# Designing a helical minibinder against a DUF1380 protein

The target, a DUF1380 domain-containing protein from Enterobacterales, posed a problem of mixed chemistry. Its largely helical site set leucines, a valine and a methionine among acidic side chains, with arginines and aromatic rings in a separate patch. A binder had to cover nonpolar surface while giving the polar groups acceptable neighbors.

Target sequence: MYGTVNALCAKLLQQYRADELITLIVWTKEDVMAVLDGSGLTEDGAAEMLSMMDSLGGLHEYGVGEDTLRVLLDNIREQEAQTREVSVPAAALEKVLRVAGDYMRREDAEGGEGSAMRRWPYENAAIKVAQAALDK

Starting binder, 71 residues: NENEAILKELQAYVHEILRLKDMIKEAEARGGSEDEIDELKNALHKVKQELRAFLKDVQRQSRARKRRKNQ

Folding the sequences together gives this model.
């Protein structure tokens, strides 16, 4: 569970009897930032990590370490980077895509059919996305 | 149980990502070919995309469970 102290106290009383013996393992933003020291993690980034840990249905119960948290943080950051947009003149993008297309054609000519797709699959996908944006 | 299955799958993704990162570091340190390093980077990218899709599915299932509890 994830939330403010007041919200979590209310949830505990809803889920457990008041006299039930439980062990509670608590993670705060400070704990996440301490485990991932040197990563440049902000308080907002730590809060997002805590929310993801809750979505994973008791991740902390199975002994999650720094390596797992770091992989999860990288995933959050990479997803945010993939949604970043910029505005460029269409003429400039068209020239960039022509050079990229010529490079991929030369890769196939030198390495045989399919060589560019095998070596540069994600770059070819990016070219298609950018070309589709120009064609709208 | 469902939580154990989710953790097992997450740990498999984490292990594979760390393994591929180490292989790339080793190949770069020994001056491996650009082709070898590019193949490893493509494999790493694919595993990261699979992890992202997995996490989205887990979050979607979590929201669906919360809606059923609130009805």
């Amino acid at each position: 569970m994830y939330g403010t102290v007041n919200a979590l106290c209310a949830k505990l009383l809803q889920q457990y009897r008041a006299d039930e013996l439980i062990t509670l393992i608590v993670w705060t933003k400070e704990d996440v930032m301490a485990v991932l020291d040197g990563s440049g993690l902000t308080e907002d980034g730590a809060a997002e990590m805590l929310s993801m840990m809750d979505s994973l249905g008791g991740l902390h119960e199975y002994g999650v370490g720094e390596d797992t948290l770091r992989v999860l943080l990288d995933n959050i950051r990479e997803q945010e980077a993939q949604t970043r947009e910029v505005s460029v003149p269409a003429a400039a993008l068209e020239k960039v895509l022509r050079v990229a297309g010529d490079y991929m054609r030369r890769e196939d000519a030198e390495g045989g059919e399919g060589s560019a797709m095998r070596r540069w699959p994600y770059e070819n996908a990016a070219i298609k996305v950018a070309q589709a944006a120009l064609d709208k | 149980n469902e939580n154990e299955a989710i953790l097992k799958e997450l740990q498999a993704y984490v292990h594979e990502i760390l393994r591929l990162k180490d292989m790339i570091k080793e190949a770069e340190a020994r001056g491996g070919s650009e082709d070898e390093i590019d193949e490893l980077k493509n494999a790493l990218h694919k595993v990261k995309q699979e992890l992202r899709a997995f996490l989205k599915d887990v979050q979607r299932q979590s929201r669906a469970r919360k809606r059923r509890k609130n009805q």

All structures and changes in binding were predicted by computation, and none was confirmed by measurement. The binder met the site with two helices. Each round mutated the parent, meaning the best binder up to that point.

## 1. D38Q

Asp38, on the binder's second helix, formed a salt bridge with target Arg119. With D38Q, the binder likely ranked above the parent, and it became the new parent.

The glutamine packed against target Arg119 and Trp120. Binder Glu34 and Asp35 had also paired with that arginine in the starting design, so a longer, neutral side chain may have been more useful than another negative charge.

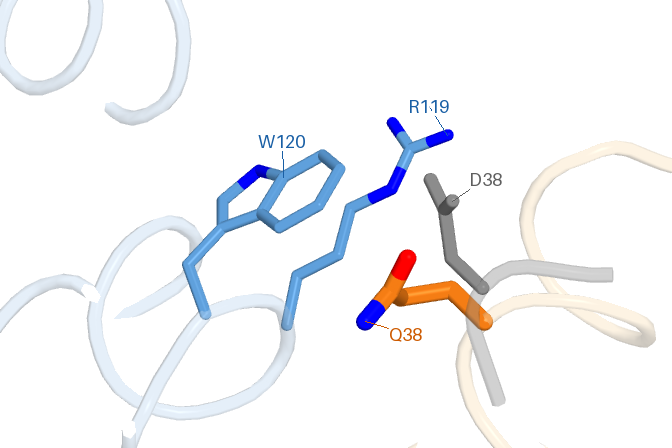
D38Q beside target Arg119 and Trp120, with the old side chain gray, the new one orange and target residues blue. Dashes in these pictures mark polar contacts in a single prediction; the text follows the consensus of the predictions, so the two can differ.

## 2. L7M, N42Q, K46R and R52W

On the first helix, binder Leu7 lay against target Leu59 and Tyr62. On the second, Asn42 hydrogen-bonded to the backbone of target Arg119 and rested on Pro121 and Tyr122, while binder Lys46 grazed target Tyr122 and binder Arg52 met target Gln79. Relative to the parent, these mutations made a poorer predicted binder and were dropped.

Met7 added target Gly58, Trp52 added target Asn75 and Ile76, and Arg46 changed little. Gln42 bonded to the target backbone at Arg118 and Arg119 but left Tyr122. The longer amide may have fitted less snugly, though its effect was not isolated.

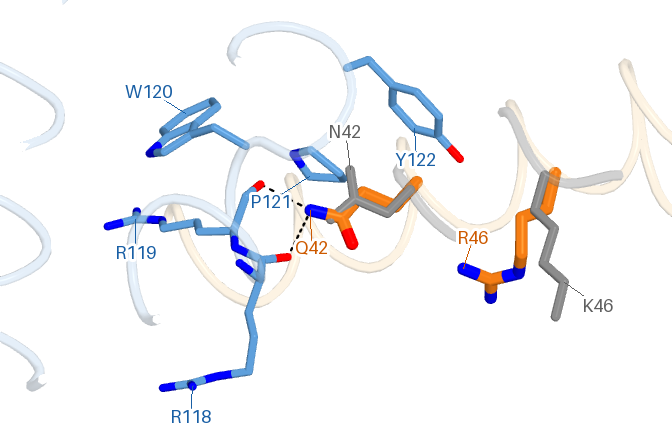
N42Q and K46R beside target residues Arg118 through Tyr122.

## 3. K56P

Lys56, on the binder's second helix, only brushed target Gln79. I'd call K56P a predicted loss for binding, and the parent stayed.

The proline made no lasting contact, and the pose shifted, separating binder Leu7 from target Leu59 and binder Ser62 from target Ser55. Proline lacks the backbone NH that a helix uses, so local distortion was a plausible cause.

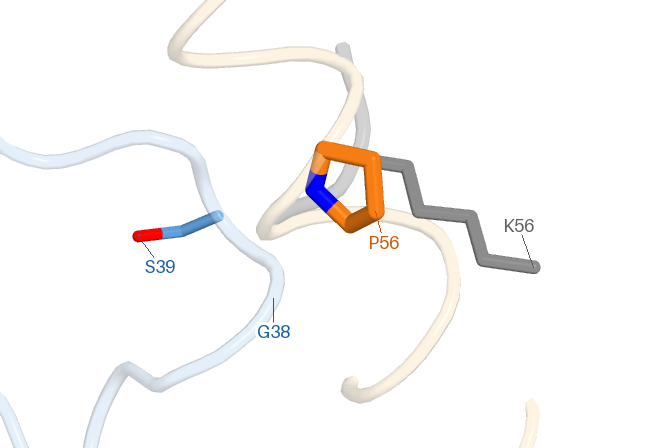
K56P with target Gly38 and Ser39, the parent overlaid on the variant's pose.

## 4. S62N

Binder Ser62, late in the second helix, sat against target Ser55. After S62N, the modelled grip on the target was about as before, and the mutation was not kept.

The asparagine hydrogen-bonded to the backbone of target Ser55, and binder Gln59 also bonded to that serine. Such bonds may only have replaced bonds to water.

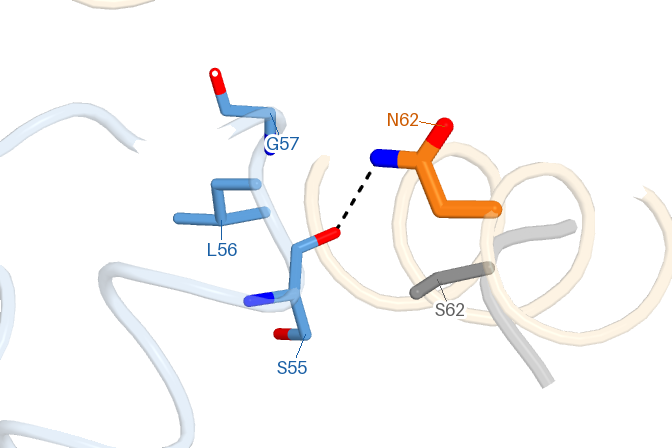
S62N beside target Ser55, Leu56 and Gly57.

## 5. N1S, N3E, A53V and K66R

At the binder's N-terminus, Asn1 grazed target Tyr62 and Asn3 lay on target Gly57. On the second helix, Ala53 had no steady partner and Lys66 paired with target Asp54. This variant's predicted affinity was similar to that of the parent, which was retained.

Ser1 and Val53 made no steady contact, and Glu3 only skimmed target Gly57 and Gly58. Arg66 preserved the salt bridge but approached the like-charged target Lys11. These peripheral changes were probably small or offsetting.

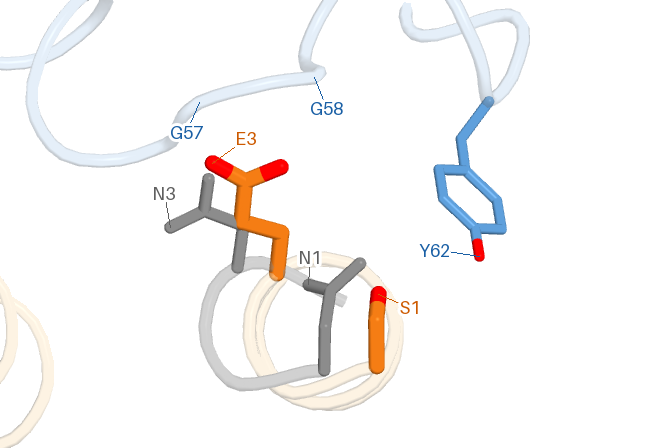
N3E and N1S near target Gly57, Gly58 and Tyr62.

## 6. I6L, N42A, L51Q and R52A

Binder Ile6 packed against target Leu56, and binder Asn42 held the target's Arg119 backbone. Binder Leu51 lightly touched target Val71, while binder Arg52 rested on target Gln79. With these mutations, the binder likely ranked far below the parent, and they were discarded.

No reliable pose emerged. Alanine could not supply Asn42's side-chain hydrogen bond, and Gln51 would have put a polar group near nonpolar surface, but the causes could not be separated.

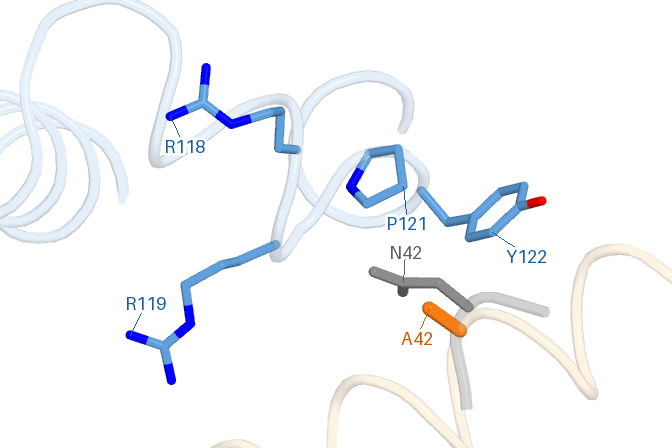
N42A with target Arg118, Arg119, Pro121 and Tyr122.

## 7. V58A

Val58, on the binder's second helix, packed against target Leu56. Relative to the parent, V58A made an equivalent predicted binder and was not carried forward.

The alanine only skimmed target Ser55 and Leu56, while binder Gln59 settled against Ser55. The valine's packing apparently added little, or its neighbor compensated.

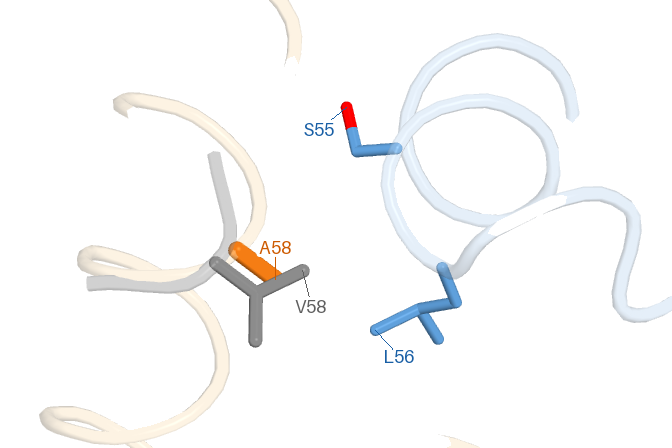
V58A beside target Ser55 and Leu56.

## 8. H45P

His45, on the binder's second helix, lay against target Tyr122. I'd call H45P neutral for predicted binding, so the parent stood.

Proline also packed on the tyrosine, suggesting that this contact needed no imidazole. Binder Leu10 and Leu18 gained packing, while binder Lys21 lost its salt bridge to target Asp74. The contacts did not explain why this helical position tolerated proline.

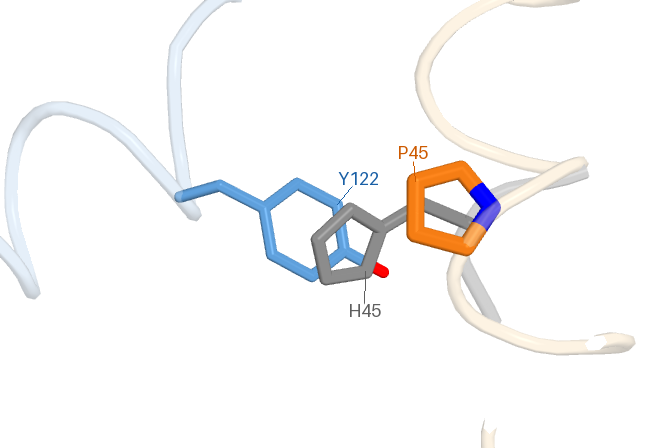
H45P beside target Tyr122.

## 9. L10Q, L18Y, K21V and Q49I

Along the first helix, binder Leu10 packed on target Leu56 and Leu59, binder Leu18 met target Asp67, and binder Lys21 paired with target Asp74. On the second, Gln49 grazed target Tyr122. These mutations greatly loosened the modelled grip and were dropped.

Gln10 made only glancing contacts, Val21 lost the salt bridge, and binder Leu7 left target Leu59 and Tyr62. Tyr18 bonded to the target's Asp67 backbone and packed on Val71, and Ile49 packed on target Tyr122. A polar amide among the target's leucines was a plausible culprit, though not tested alone.

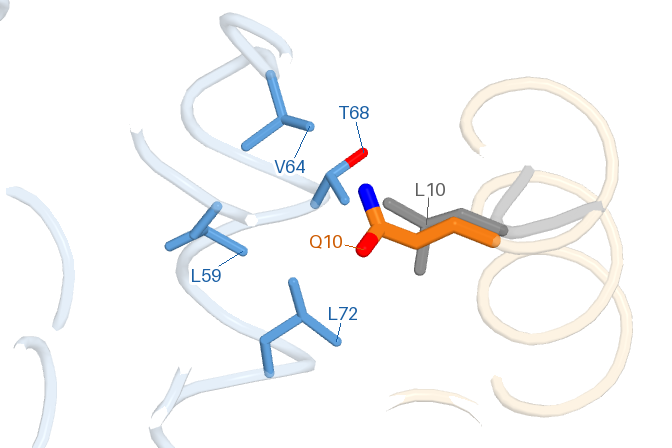
L10Q near target Leu59, Val64, Thr68 and Leu72, the parent overlaid on the variant's pose.

## 10. V14L, Q38W, R52N and L55I

Binder Val14 sat on target Thr68 and Val71, and binder Gln38 on target Arg119 and Trp120. Binder Arg52 met target Gln79, while binder Leu55 contacted target Met52, Leu56, Leu72 and Asn75. The variant's predicted affinity was far lower than the parent's, and it was set aside.

It had no dependable pose. Leu14 and Trp38 added bulk, Asn52 shortened a side chain, and Ile55 moved a branch toward the backbone. Any of these could have spoiled the fit.

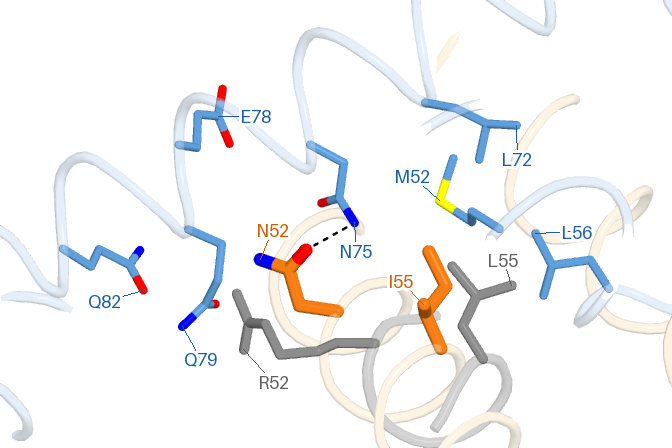
L55I and R52N with target Met52, Leu56, Leu72, Asn75 and Gln79 among the surrounding residues.

## 11. N42D

Binder Asn42 hydrogen-bonded to the backbone of target Arg119 and packed on Pro121 and Tyr122. With N42D alone, the binder likely ranked far below the parent, which remained in place.

No pose could be assigned with confidence. Aspartate has nearly the shape of asparagine but cannot donate its side-chain hydrogen bond. It probably left a negative charge facing a backbone carbonyl, which the nearby arginines did not offset.

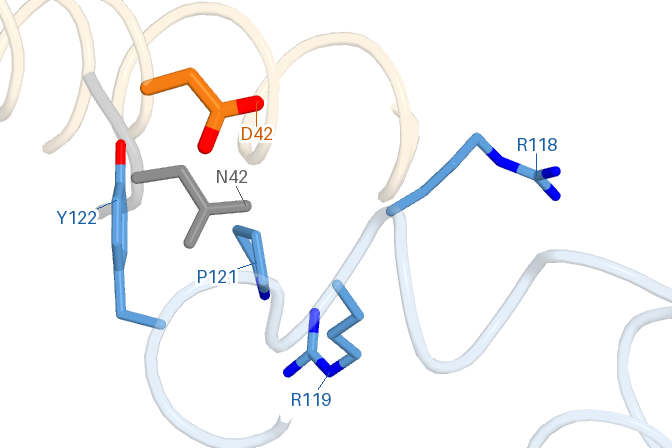
N42D with target Arg118, Arg119, Pro121 and Tyr122.

## 12. N3D, L7A, H45Q and L51F

Binder Asn3 lay on target Gly57, and binder Leu7 on target Leu59 and Tyr62. Binder His45 met target Tyr122, and binder Leu51 scarcely reached target Val71. Relative to the parent, these mutations made a better predicted binder, and all were carried forward.

Phe51 packed against target Val71, Leu72 and Asn75, and Gln45 stayed on target Tyr122. Asp3 and Ala7 both met target Tyr62, which also gained hydrogen bonds from binder Asn1 and, through its backbone, binder Gln11. The phenyl ring may have filled spare room while alanine let the first helix settle closer, but credit belonged to the set.

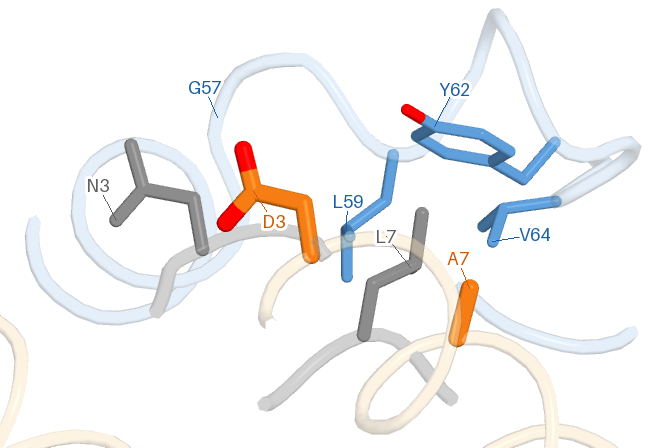
L7A and N3D near target Gly57, Leu59, Tyr62 and Val64.

## 13. L10Y, L18A, K46E and K66E

Binder Leu10 packed on target Leu56 and Thr68, and binder Leu18 on target Val71. Binder Lys46 had a backbone hydrogen bond with target Tyr122, and binder Lys66 paired with target Asp54. I'd call this set a large predicted loss for binding, and it was not kept.

Tyr10 packed on target Leu56 and Val71, while Ala18 lost contact. Glu46 kept the backbone bond, and Glu66 switched to target Lys11. Binder Asn1, Asp3 and Glu4 all left target Tyr62, suggesting that the bulkier residue 10 may have displaced the start of the helix.

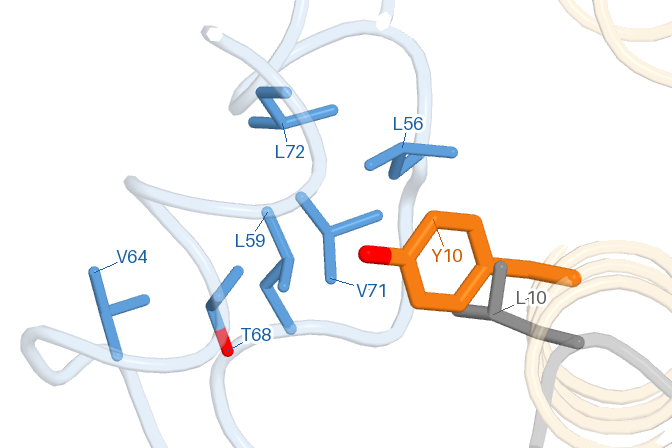
L10Y among target Leu56, Leu59, Val64, Thr68, Val71 and Leu72.

## 14. D3N, L10Y, I17V and E34K

Binder Asp3 rested on target Tyr62, and binder Leu10 on target Leu56 and Thr68. Binder Ile17 grazed target Val71, and binder Glu34 paired with target Arg119. The modelled grip became much looser, and the parent was retained.

Tyr10 packed on target Leu56 and Leu59 and bonded to the Gly63 backbone, and Val17 packed on target Val71. Asn3 left target Tyr62. Lys34 bonded to target Tyr103 but put positive charge beside Arg119. That repulsion may have hurt, as may the tyrosine shared with round 13.

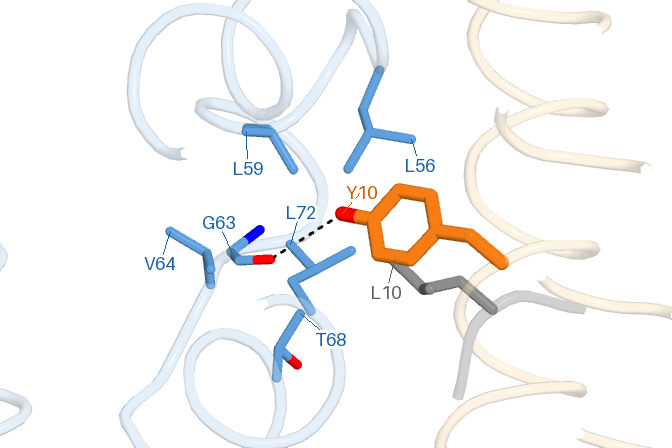
L10Y among target Leu56, Leu59, Gly63, Val64, Thr68 and Leu72.

## 15. E34P

Glu34, at the start of the binder's second helix, formed a salt bridge with target Arg119. The predicted affinity of E34P was similar to the parent's, and it was not adopted.

The proline had no steady target contact, so the salt bridge appeared dispensable. A helix's first turn also accommodates proline readily.

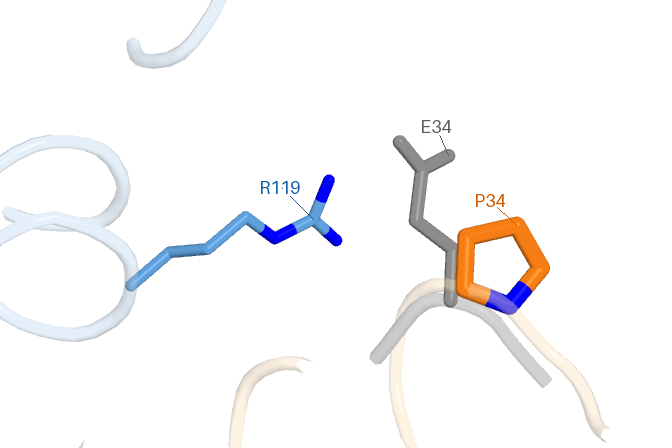
E34P near target Arg119.

## 16. L10M, L55F, V58L and Q59E

Binder Leu10 packed on target Leu56 and Thr68, and binder Leu55 on target Met52 and Leu72. Binder Val58 skimmed target Ser55 and Leu56, and binder Gln59 lay on target Met52. With these mutations, the binder likely ranked below the parent, and they were dropped.

Met10 and Phe55 reached additional target residues, but Leu58 and Glu59 made only light contact. Binder Phe51 and Arg52 lost interactions with target Asn75. Added bulk may have propped the binder away from that part of the site.

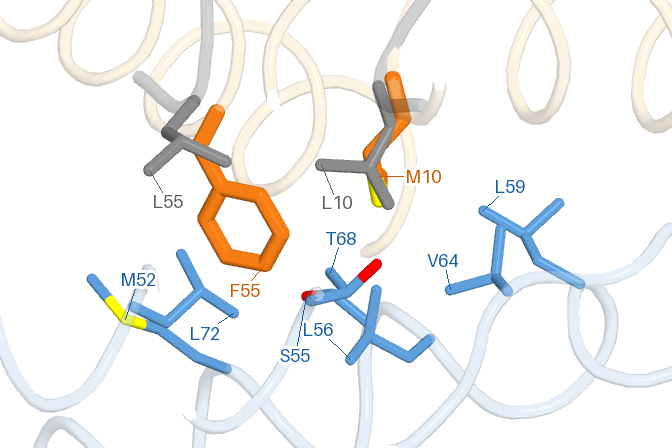
L10M and L55F near target Met52, Ser55, Leu56, Leu59, Val64, Thr68 and Leu72.

## 17. V58A

In this parent, binder Val58 only brushed target Ser55 and Leu56. Relative to the parent, V58A made a better predicted binder and was carried forward.

The alanine's contacts stayed light, but binder Leu55 gained target Leu56, binder Asp3 gained target Gly57, and binder Leu10 moved from target Leu56 and Thr68 to Leu59. The smaller, helix-favoring residue may have allowed repacking. Since V58A was neutral in round 7, its benefit apparently depended on the round 12 mutations.

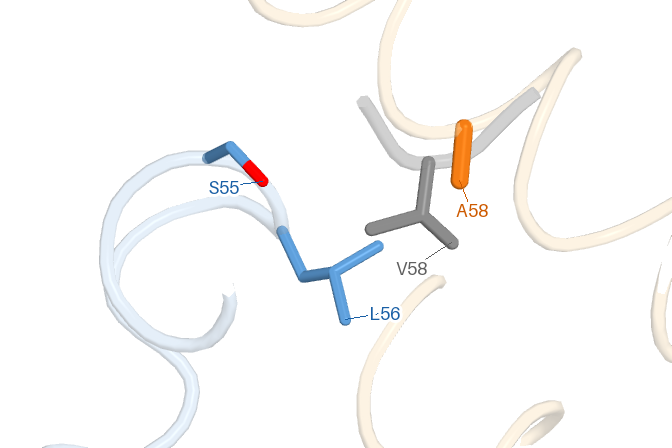
V58A beside target Ser55 and Leu56.

## 18. Q45K

Binder Gln45 packed against target Tyr122. I'd call Q45K neutral for predicted binding, and the parent was kept.

Lysine packed on the same tyrosine, as histidine and proline had. The contact seemed largely indifferent to side-chain chemistry.

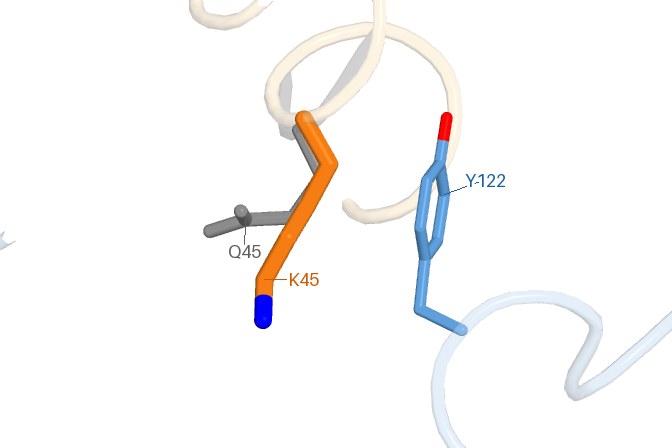
Q45K beside target Tyr122.

## What the predictions favored

The best design came from round 17 and carried N3D, L7A, D38Q, H45Q, L51F and V58A. It had a confidently modelled interface and was predicted to bind far better than the starting design.

Final binder: NEDEAIAKELQAYVHEILRLKDMIKEAEARGGSEDEIQELKNALQKVKQEFRAFLKDAQRQSRARKRRKNQ

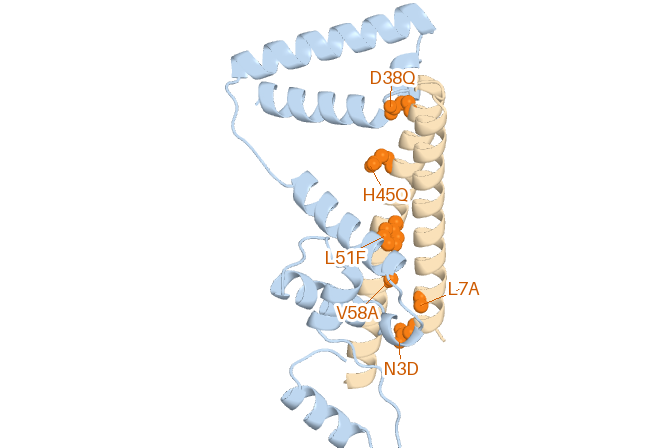
The final complex, with the target pale blue, the binder pale orange and side chains that differ from the start as orange spheres.

At the target's Arg119–Tyr122 patch, the predictions favored neutral amides: asparagine at binder position 42 to bond with the backbone, and glutamine at 38 to pack against Arg119 and Trp120. Position 45 was permissive, and the salt bridge from 34 was optional.

Over target Leu56, Leu59, Val71 and Leu72, they favored binder Leu10, Val14, Leu18, Phe51 and Leu55, with alanine at 58 and at 7, the latter beside target Tyr62. Apart from Ala58, these preferences rested on grouped mutations. Binder Lys21, Lys48 and Lys66 paired with target Asp74, Glu78 and Asp54, although their individual worth was not established.

The clearest things to avoid were aspartate at binder position 42 and proline at 56. More tentatively, the predictions disfavored replacing Leu10 or Leu55 and placing a positive charge at 34, beside target Arg119.